User: The target is a DinB-like domain-containing protein from unclassified Acidobacteriota, possibly one domain of it, and the binder is a nanobody.

Target: MTSGRWVAIGIVCASLASGHVSHAQAPAPKPDPVLRDVLLQQWTDIGEKIIKMAEELPADKYDFRPTPEVRTFADVLRHVAFWNLYVQKTARGEKIDARQNELPKAEYPTKDKIVQALKRTFADATAELKKEAASPIAKRAGLWVTFTEHSGEHYGQLVVYYRLNGIVPPASRPGA

Starting nanobody: EVQLVESGGGLVQAGGSLRLSCVASGITSRSSPMAWYRQPPGNERDWVATIVAGDIQYADSVKGRFTVSRDNAKNTLYLQMNSLEPEDTATYYCWDMFSEIWGQGTLVTVSS

Predicted starting complex, target first:
Amino acid sequence: MTSGRWVAIGIVCASLASGHVSHAQAPAPKPDPVLRDVLLQQWTDIGEKIIKMAEELPADKYDFRPTPEVRTFADVLRHVAFWNLYVQKTARGEKIDARQNELPKAEYPTKDKIVQALKRTFADATAELKKEAASPIAKRAGLWVTFTEHSGEHYGQLVVYYRLNGIVPPASRPGA
Amino acid sequence: EVQLVESGGGLVQAGGSLRLSCVASGITSRSSPMAWYRQPPGNERDWVATIVAGDIQYADSVKGRFTVSRDNAKNTLYLQMNSLEPEDTATYYCWDMFSEIWGQGTLVTVSS
């Protein structure tokens, strides 16, 4: 009778880590300086180009529009300024009625009032973007991308308004 | 051309739930902000909720009871309405912010 010898290969799965994740507390999200810096650069660049166009177009051209179906130059700026305010309020968790869609003409009837509102609303929104260094930029990237794109669309529109009036936009001038 | 079609309205008892849909067709931007509004009988349209790229805000009167979601693959905006009250009776409209287009509306009636 041949007795078989079995070599027991004991696999000891020792669970030596009996550690508890201390109360499931995750570290605070770290800033993404590339994402924040790109958003801030693009937002600031488009804002400065629009502001410069608003400042340099003569006041007597502010009611120009290519066709009756589109906004006047003035109304495009009232519209952009409103959405800057919307972005600033949304970033702060504050409410604003999106149906407004434009700053009211009765309160912002002139070039000077429109330019002042445009500068203020861009500055306030930019200040909110700068505050997003450490916390919700990843949650709000869609907001900033959406309205940077929106301002870019209207910038392109205003370039055409400038050209139809025989004026070279400030950012399109040679040696600018 | 952008078109918005709401559906899912109907008659529901107080405390009940409904889910509204808004289907967008035509050339649309998936990034366009969208909103729900409602018009109670004999009244003006009231803001209900807005969604901008995943950021959602609600009117105080519906917060905690209503939930917005968006399915970009289906071009559909949803409004889940829970704990409905008679004061929620209205025609509900969706609105596309960038195209400035309204849907035709869907009627919600909440009976006690």

What does the site look like?

Reply: It is mostly helical. The target offers aromatic Trp83, Tyr86, Phe147 and His150, along with basic Lys95, Arg99, Lys139 and Arg140. The nanobody starts with Val52 of CDR2 and Met97 and Phe98 of CDR3 against the aromatic group. From its framework, Tyr37 rests on target Arg99 and Asp60 pairs with target Lys95. Numbering runs sequentially along each chain, without an antibody scheme. All structures and binding effects here are computed, not measured, and may be mistaken.

User: What does the nanobody mutation E100D do to affinity?

Reply: Glu100, in CDR3, forms a salt bridge with target Arg71. Shortening it leaves predicted affinity about the same, so the starting sequence remains the working design. Asp100 has no lasting contact, while binder Val52 picks up target Trp83. The bridge may be worth little, or the new packing may offset its loss.

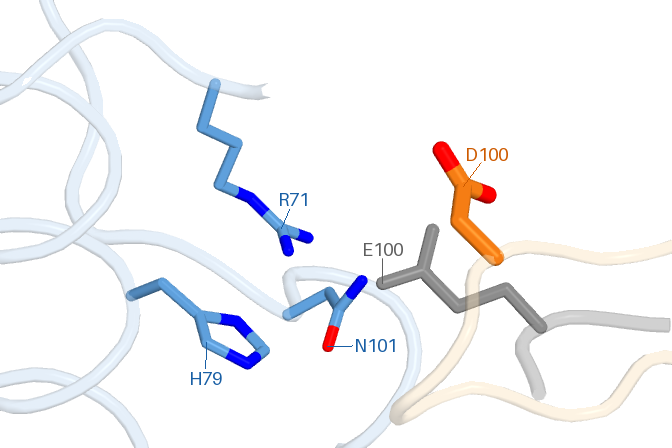
E100D is shown with the old side chain gray, the new one orange, and target Arg71, His79 and Asn101 blue. Only one of the repeated predictions is pictured each time, with dashes for its possible hydrogen bonds; a bond that most other predictions lack is treated as absent in the text.

User: Does R30K make this a better or a worse binder?

Reply: Arg30, in CDR1, has no stable contact with the target. The variant is predicted to stay comparable and is not kept. Lys30 finds no partner either, though binder Met97 gains contact with target Phe147. Keeping the charge at an unengaged position probably changes little.

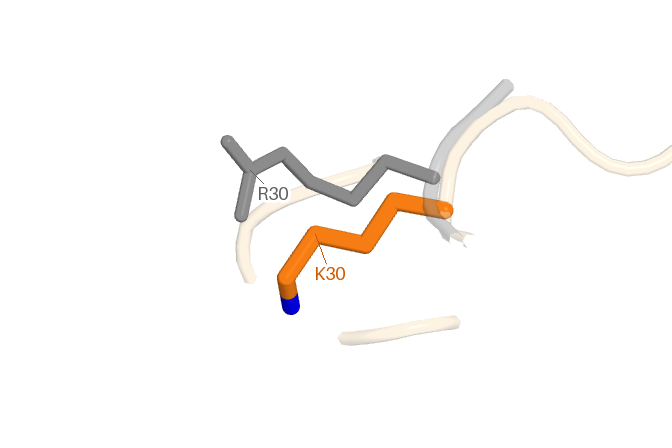
R30K is shown with no target residue close enough to draw.

User: What is the expected outcome of S32R, G54D and D55F relative to the working design?

Reply: Ser32 in CDR1 and Gly54 in CDR2 have no regular partners, while Asp55 in CDR2 lies against target Thr90. Binding is likely impaired, and the variant is dropped. It cannot be placed reliably on the target, so no contacts explain the decline or single out a mutation.

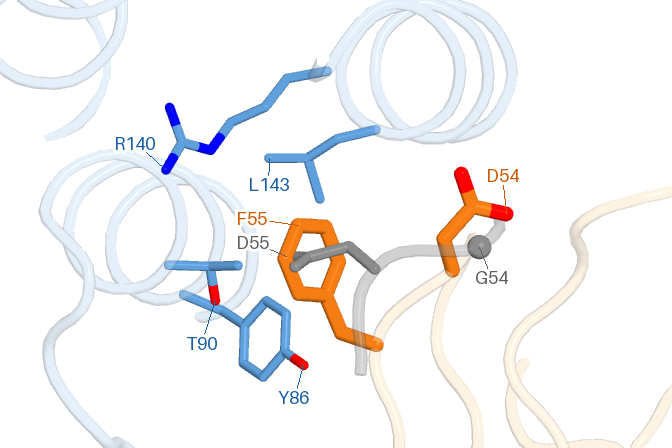
D55F and G54D are shown with target Tyr86, Thr90, Arg140 and Leu143.

User: Would S31R, P33F, Y58F and E100D disrupt binding?

Reply: In CDR1, Ser31 grazes target Thr146 and Glu149, and Pro33 grazes Phe147. Tyr58 in CDR2 makes a backbone hydrogen bond to target Lys95, and Glu100 pairs with target Arg71. Yes, predicted binding is severely disrupted, and the set is discarded. The binding geometry is uncertain. Since E100D alone is tolerated, bulk added to CDR1 is one possible cause.

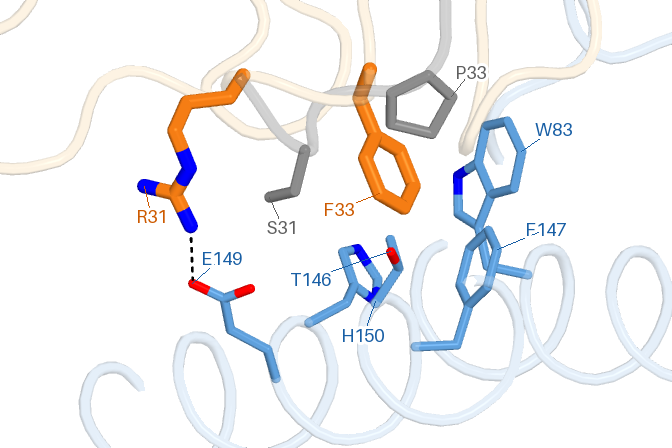
P33F and S31R are shown with target Trp83, Thr146, Phe147, Glu149 and His150.

User: Would D55R help or hurt the interaction?

Reply: Asp55 sits against target Thr90. Reversing its charge is predicted to hurt, so aspartate stays. No dependable arrangement emerges, but a positive side chain may be unwelcome near target Arg140.

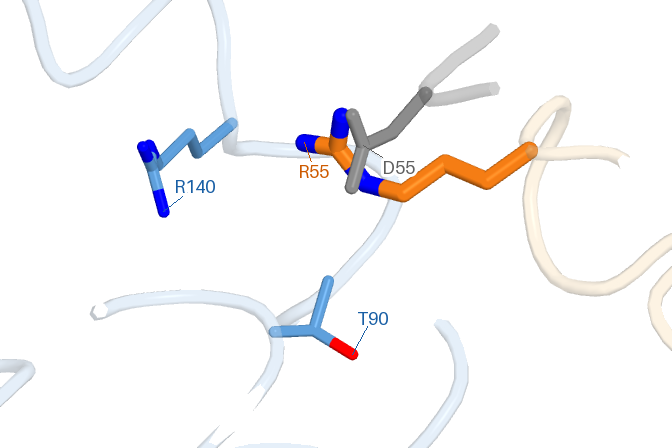
D55R is shown with target Thr90 and Arg140.

User: What do D55S, Q57Y, A59W and W95M do to affinity?

Reply: In CDR2, Asp55 meets target Thr90, Gln57 brushes target Thr90, Glu94 and Lys95, and Ala59 has no consistent contact. Trp95 in CDR3 just reaches target Ala98. Predicted affinity falls sharply, and none is kept. With no trustworthy placement the cause is unclear, although adding two large rings and removing another could distort the binding face.

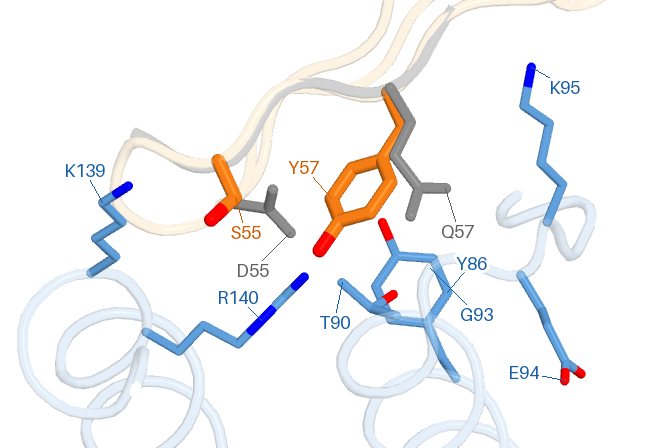
Q57Y and D55S, with the variant laid onto the earlier design's pose, are shown with target Tyr86, Thr90, Glu94 and Lys95.

User: Do S31G, T50E, D55N and F98V give a better or a worse binder?

Reply: Ser31 skims target Thr146 and Glu149, Thr50 in CDR2 skims target Tyr86, and Asp55 contacts target Thr90. Phe98 leans on target Phe147 and His150. The prediction is a much worse binder, so the working design stands. New contacts cannot be assigned. Losing a ring and putting a charge beside the aromatic patch could both be costly.

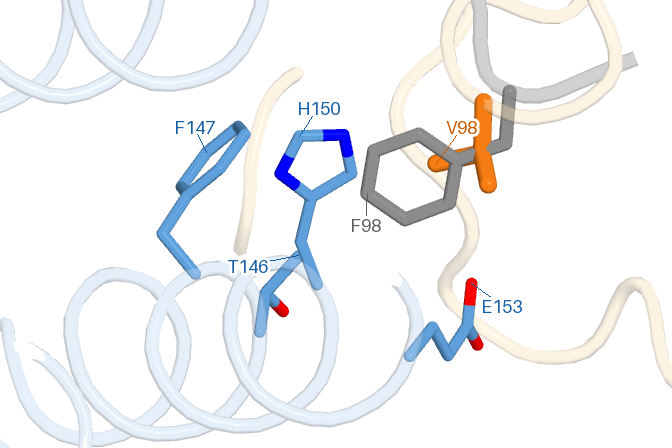
F98V is shown with target Thr146, Phe147, His150 and Glu153.

User: How are P33R, D55A and M97A expected to compare with the working design?

Reply: Pro33 lightly touches target Phe147, Asp55 meets target Thr90, and Met97 nestles against target Trp83 and Ala98. Binding is likely much impaired, and the variant is set aside. Its position is unresolved, but alanine plausibly gives up methionine's hydrophobic packing, and arginine may fit poorly where proline sits.

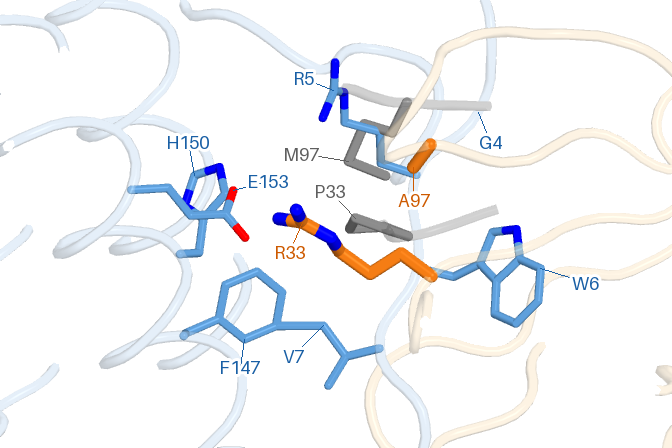
P33R and M97A are shown with target residues including Trp6, Phe147, His150 and Glu153.

User: Would G54D alone disrupt binding?

Reply: Gly54 has no lasting target contact. No, the mutation greatly enhances predicted binding and enters the working design. Asp54 just reaches target Lys139, and the nanobody shifts. Binder Asp55 now hydrogen bonds to target Tyr86, Val52 gains target Trp83 and Phe98 gains target His79, while Tyr37 leaves target Arg99. Charge attraction and the adjusted fit probably both contribute. The earlier set containing G54D gives no sign of this benefit.

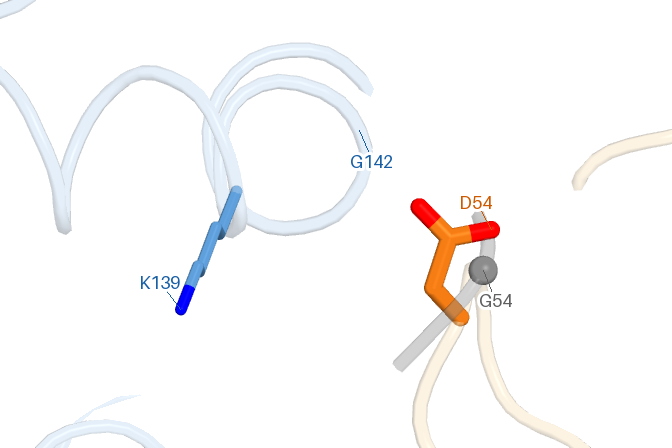
G54D is shown with target Lys139 and Gly142.

User: Would D54G, D55F, M97F and S99E help or hurt?

Reply: Asp54 grazes target Lys139, and Asp55 bonds to target Tyr86 while touching Thr90. In CDR3, Met97 contacts target Trp83, Ala98 and Asn101, and Ser99 is unengaged. The set is predicted to hurt badly and is rejected. There is no reliable geometry to inspect, but undoing the favorable Asp54 probably contributes.

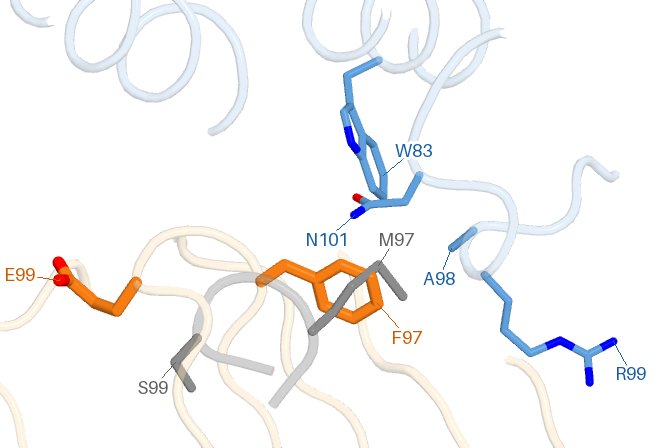
M97F and S99E are shown with target Trp83, Ala98, Arg99 and Asn101.

User: What do S31T, D54T and D55Y do to affinity?

Reply: Ser31 now rests on target Thr146, Asp54 brushes target Lys139, and Asp55 engages target Tyr86 and Thr90. Computed affinity drops steeply, so nothing changes. Thr31 contacts target Thr146 and Glu149, Thr54 has no stable partner, and Tyr55 lies against target Thr90 and Leu143. The extra packing apparently fails to make up for losing two negative charges and the hydrogen bond to Tyr86.

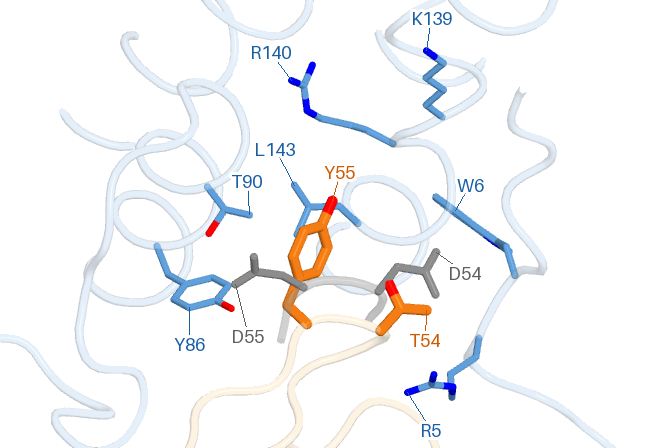
D55Y and D54T are shown with target Tyr86, Thr90, Lys139, Arg140 and Leu143.

User: Does D55G make a better or a worse binder?

Reply: Asp55 hydrogen bonds to target Tyr86 and touches Thr90. The variant is modelled as a far worse binder and is not adopted. Gly55 holds neither contact, suggesting that this position needs a side chain that engages the target. Glycine may also loosen the loop.

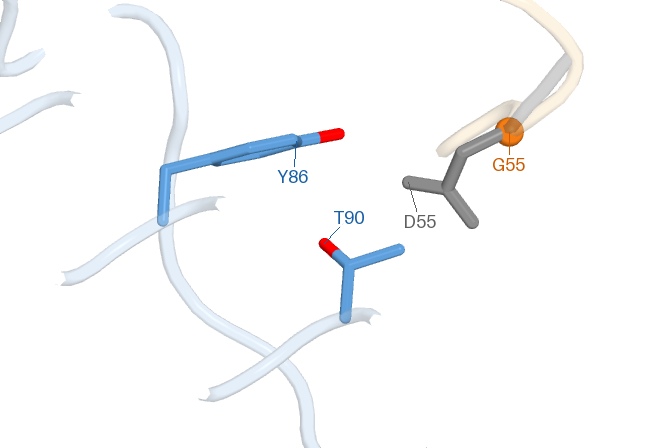
D55G is shown with target Tyr86 and Thr90.

User: What outcome is expected from S31R, P33V, M97Q and E100P?

Reply: Ser31 meets target Thr146, Pro33 meets target Trp83, and Met97 lies against target Trp83, Ala98 and Asn101. Glu100 only grazes target Arg71. Binding is likely far weaker, so the working design holds. No convincing complex emerges. Disturbed packing around target Trp83, or proline straining CDR3, could be responsible.

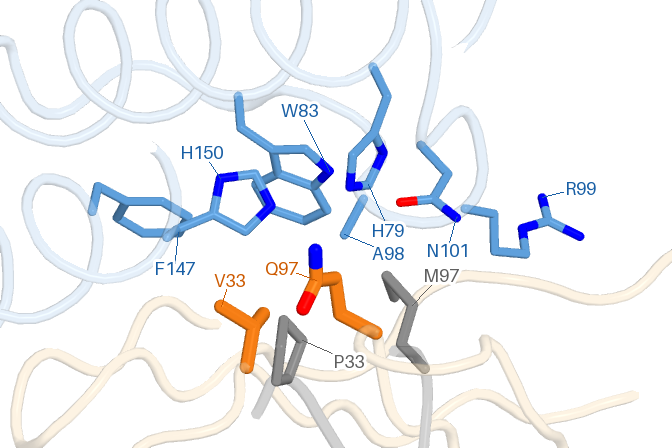
M97Q and P33V are shown with target Trp83, Ala98, Asn101 and Phe147.

User: Would T28F, D55F and M97P disrupt binding?

Reply: Thr28 in CDR1 is unengaged, Asp55 contacts target Tyr86 and Thr90, and Met97 contacts target Trp83, Ala98 and Asn101. Yes, predicted binding suffers heavily, and the variant is dropped.

Phe28 finds no partner, Phe55 reaches target Lys139, Arg140 and Leu143, and Pro97 keeps target Trp83 and makes a backbone hydrogen bond to Asn101. The nanobody shifts, gaining contacts through its Tyr37 and Ala53 but losing others through Ser31, Trp47 and Val52. Proline may reshape CDR3 unfavorably, though its effect is not isolated.

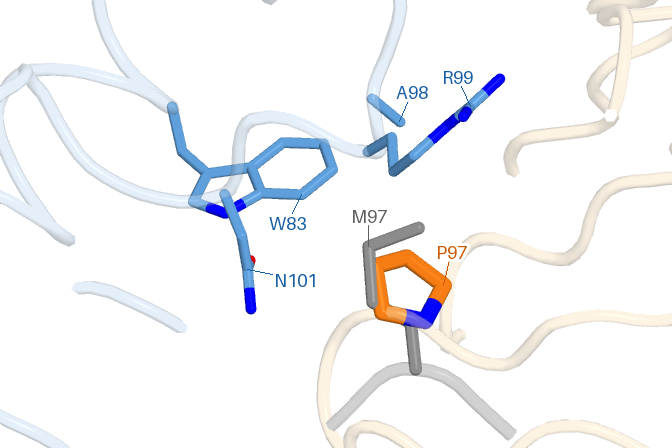
M97P is shown with target Trp83, Ala98, Arg99 and Asn101.

User: Would V52I, D55F and E100Q help or hurt?

Reply: Val52 sits against target Trp83, Tyr86 and Phe147, Asp55 engages target Tyr86 and Thr90, and Glu100 skims target Arg71. Together the mutations are predicted to help, and all join the working design.

The nanobody sits differently, with Ile52 against target Tyr86, Leu143, Thr146 and Phe147, Phe55 against target Thr90 and Arg140, and Gln100 against target Asn101. Broader hydrophobic packing may compensate for Asp55's lost hydrogen bond. D55F also appears in unfavorable sets, so its value may depend on the accompanying residues.

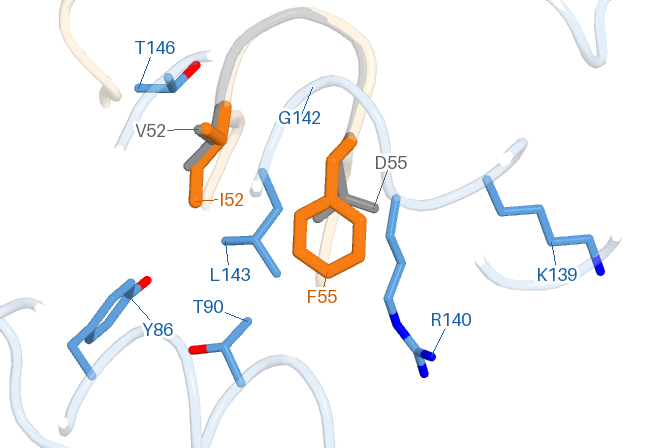
V52I and D55F, with the old binder laid onto the new pose, are shown with target Tyr86, Thr90, Arg140, Leu143 and Thr146.

User: What do S32T, I56E, F98W and S99K do to affinity?

Reply: Ser32, Ile56 in CDR2 and Ser99 lack regular partners, while Phe98 rests on target Thr146, Phe147 and His150. Predicted affinity rises, and the set is carried forward.

Trp98 contacts target Trp83, Phe147 and His150, and the other new residues remain unengaged. As the nanobody shifts, its Gln57 hydrogen bonds to the backbone of target Glu94, and its Asp60 regains the salt bridge with target Lys95. The larger ring plausibly fills the aromatic patch better, but cannot be credited alone.

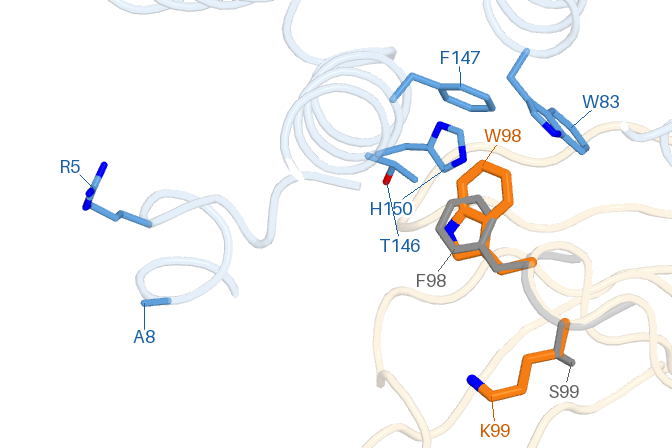
F98W and S99K are shown with target Trp83, Thr146, Phe147 and His150.

User: Which design is best overall, and what does this target want?

Reply: The best combines S32T, V52I, G54D, D55F, I56E, F98W, S99K and E100Q. It is predicted to bind far better than the start, with a confidently modelled interface.

Final nanobody: EVQLVESGGGLVQAGGSLRLSCVASGITSRSTPMAWYRQPPGNERDWVATIIADFEQYADSVKGRFTVSRDNAKNTLYLQMNSLEPEDTATYYCWDMWKQIWGQGTLVTVSS

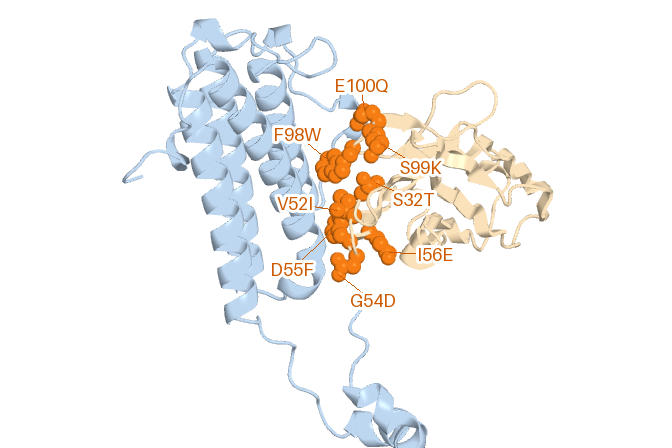
The whole final complex is shown with the target pale blue, the binder pale orange, and side chains that differ from the start as orange spheres.

The predictions favor a hydrophobic core: branched Ile52 against target Leu143, Thr146 and Phe147, flexible Met97 against target Trp83, Tyr86 and Ala98, and a large aromatic at binder position 98 against target Trp83, Phe147 and His150. They also favor aspartate at binder position 54, the only gain traced to a single mutation. Position 55 can hydrogen bond as aspartate or, alongside Ile52, Asp54 and Gln100, pack as phenylalanine.

Around that core, they favor polar partners, with binder Gln57 and Gln100 bonding to the target backbone and Asp60 pairing with target Lys95. The binder's aromatic Tyr37, Trp95 and Trp102 lie against target Arg99.

They disfavor arginine or glycine at binder position 55. Every set replacing binder Pro33 or Met97 also fares far worse, so both are best retained, although neither is changed on its own.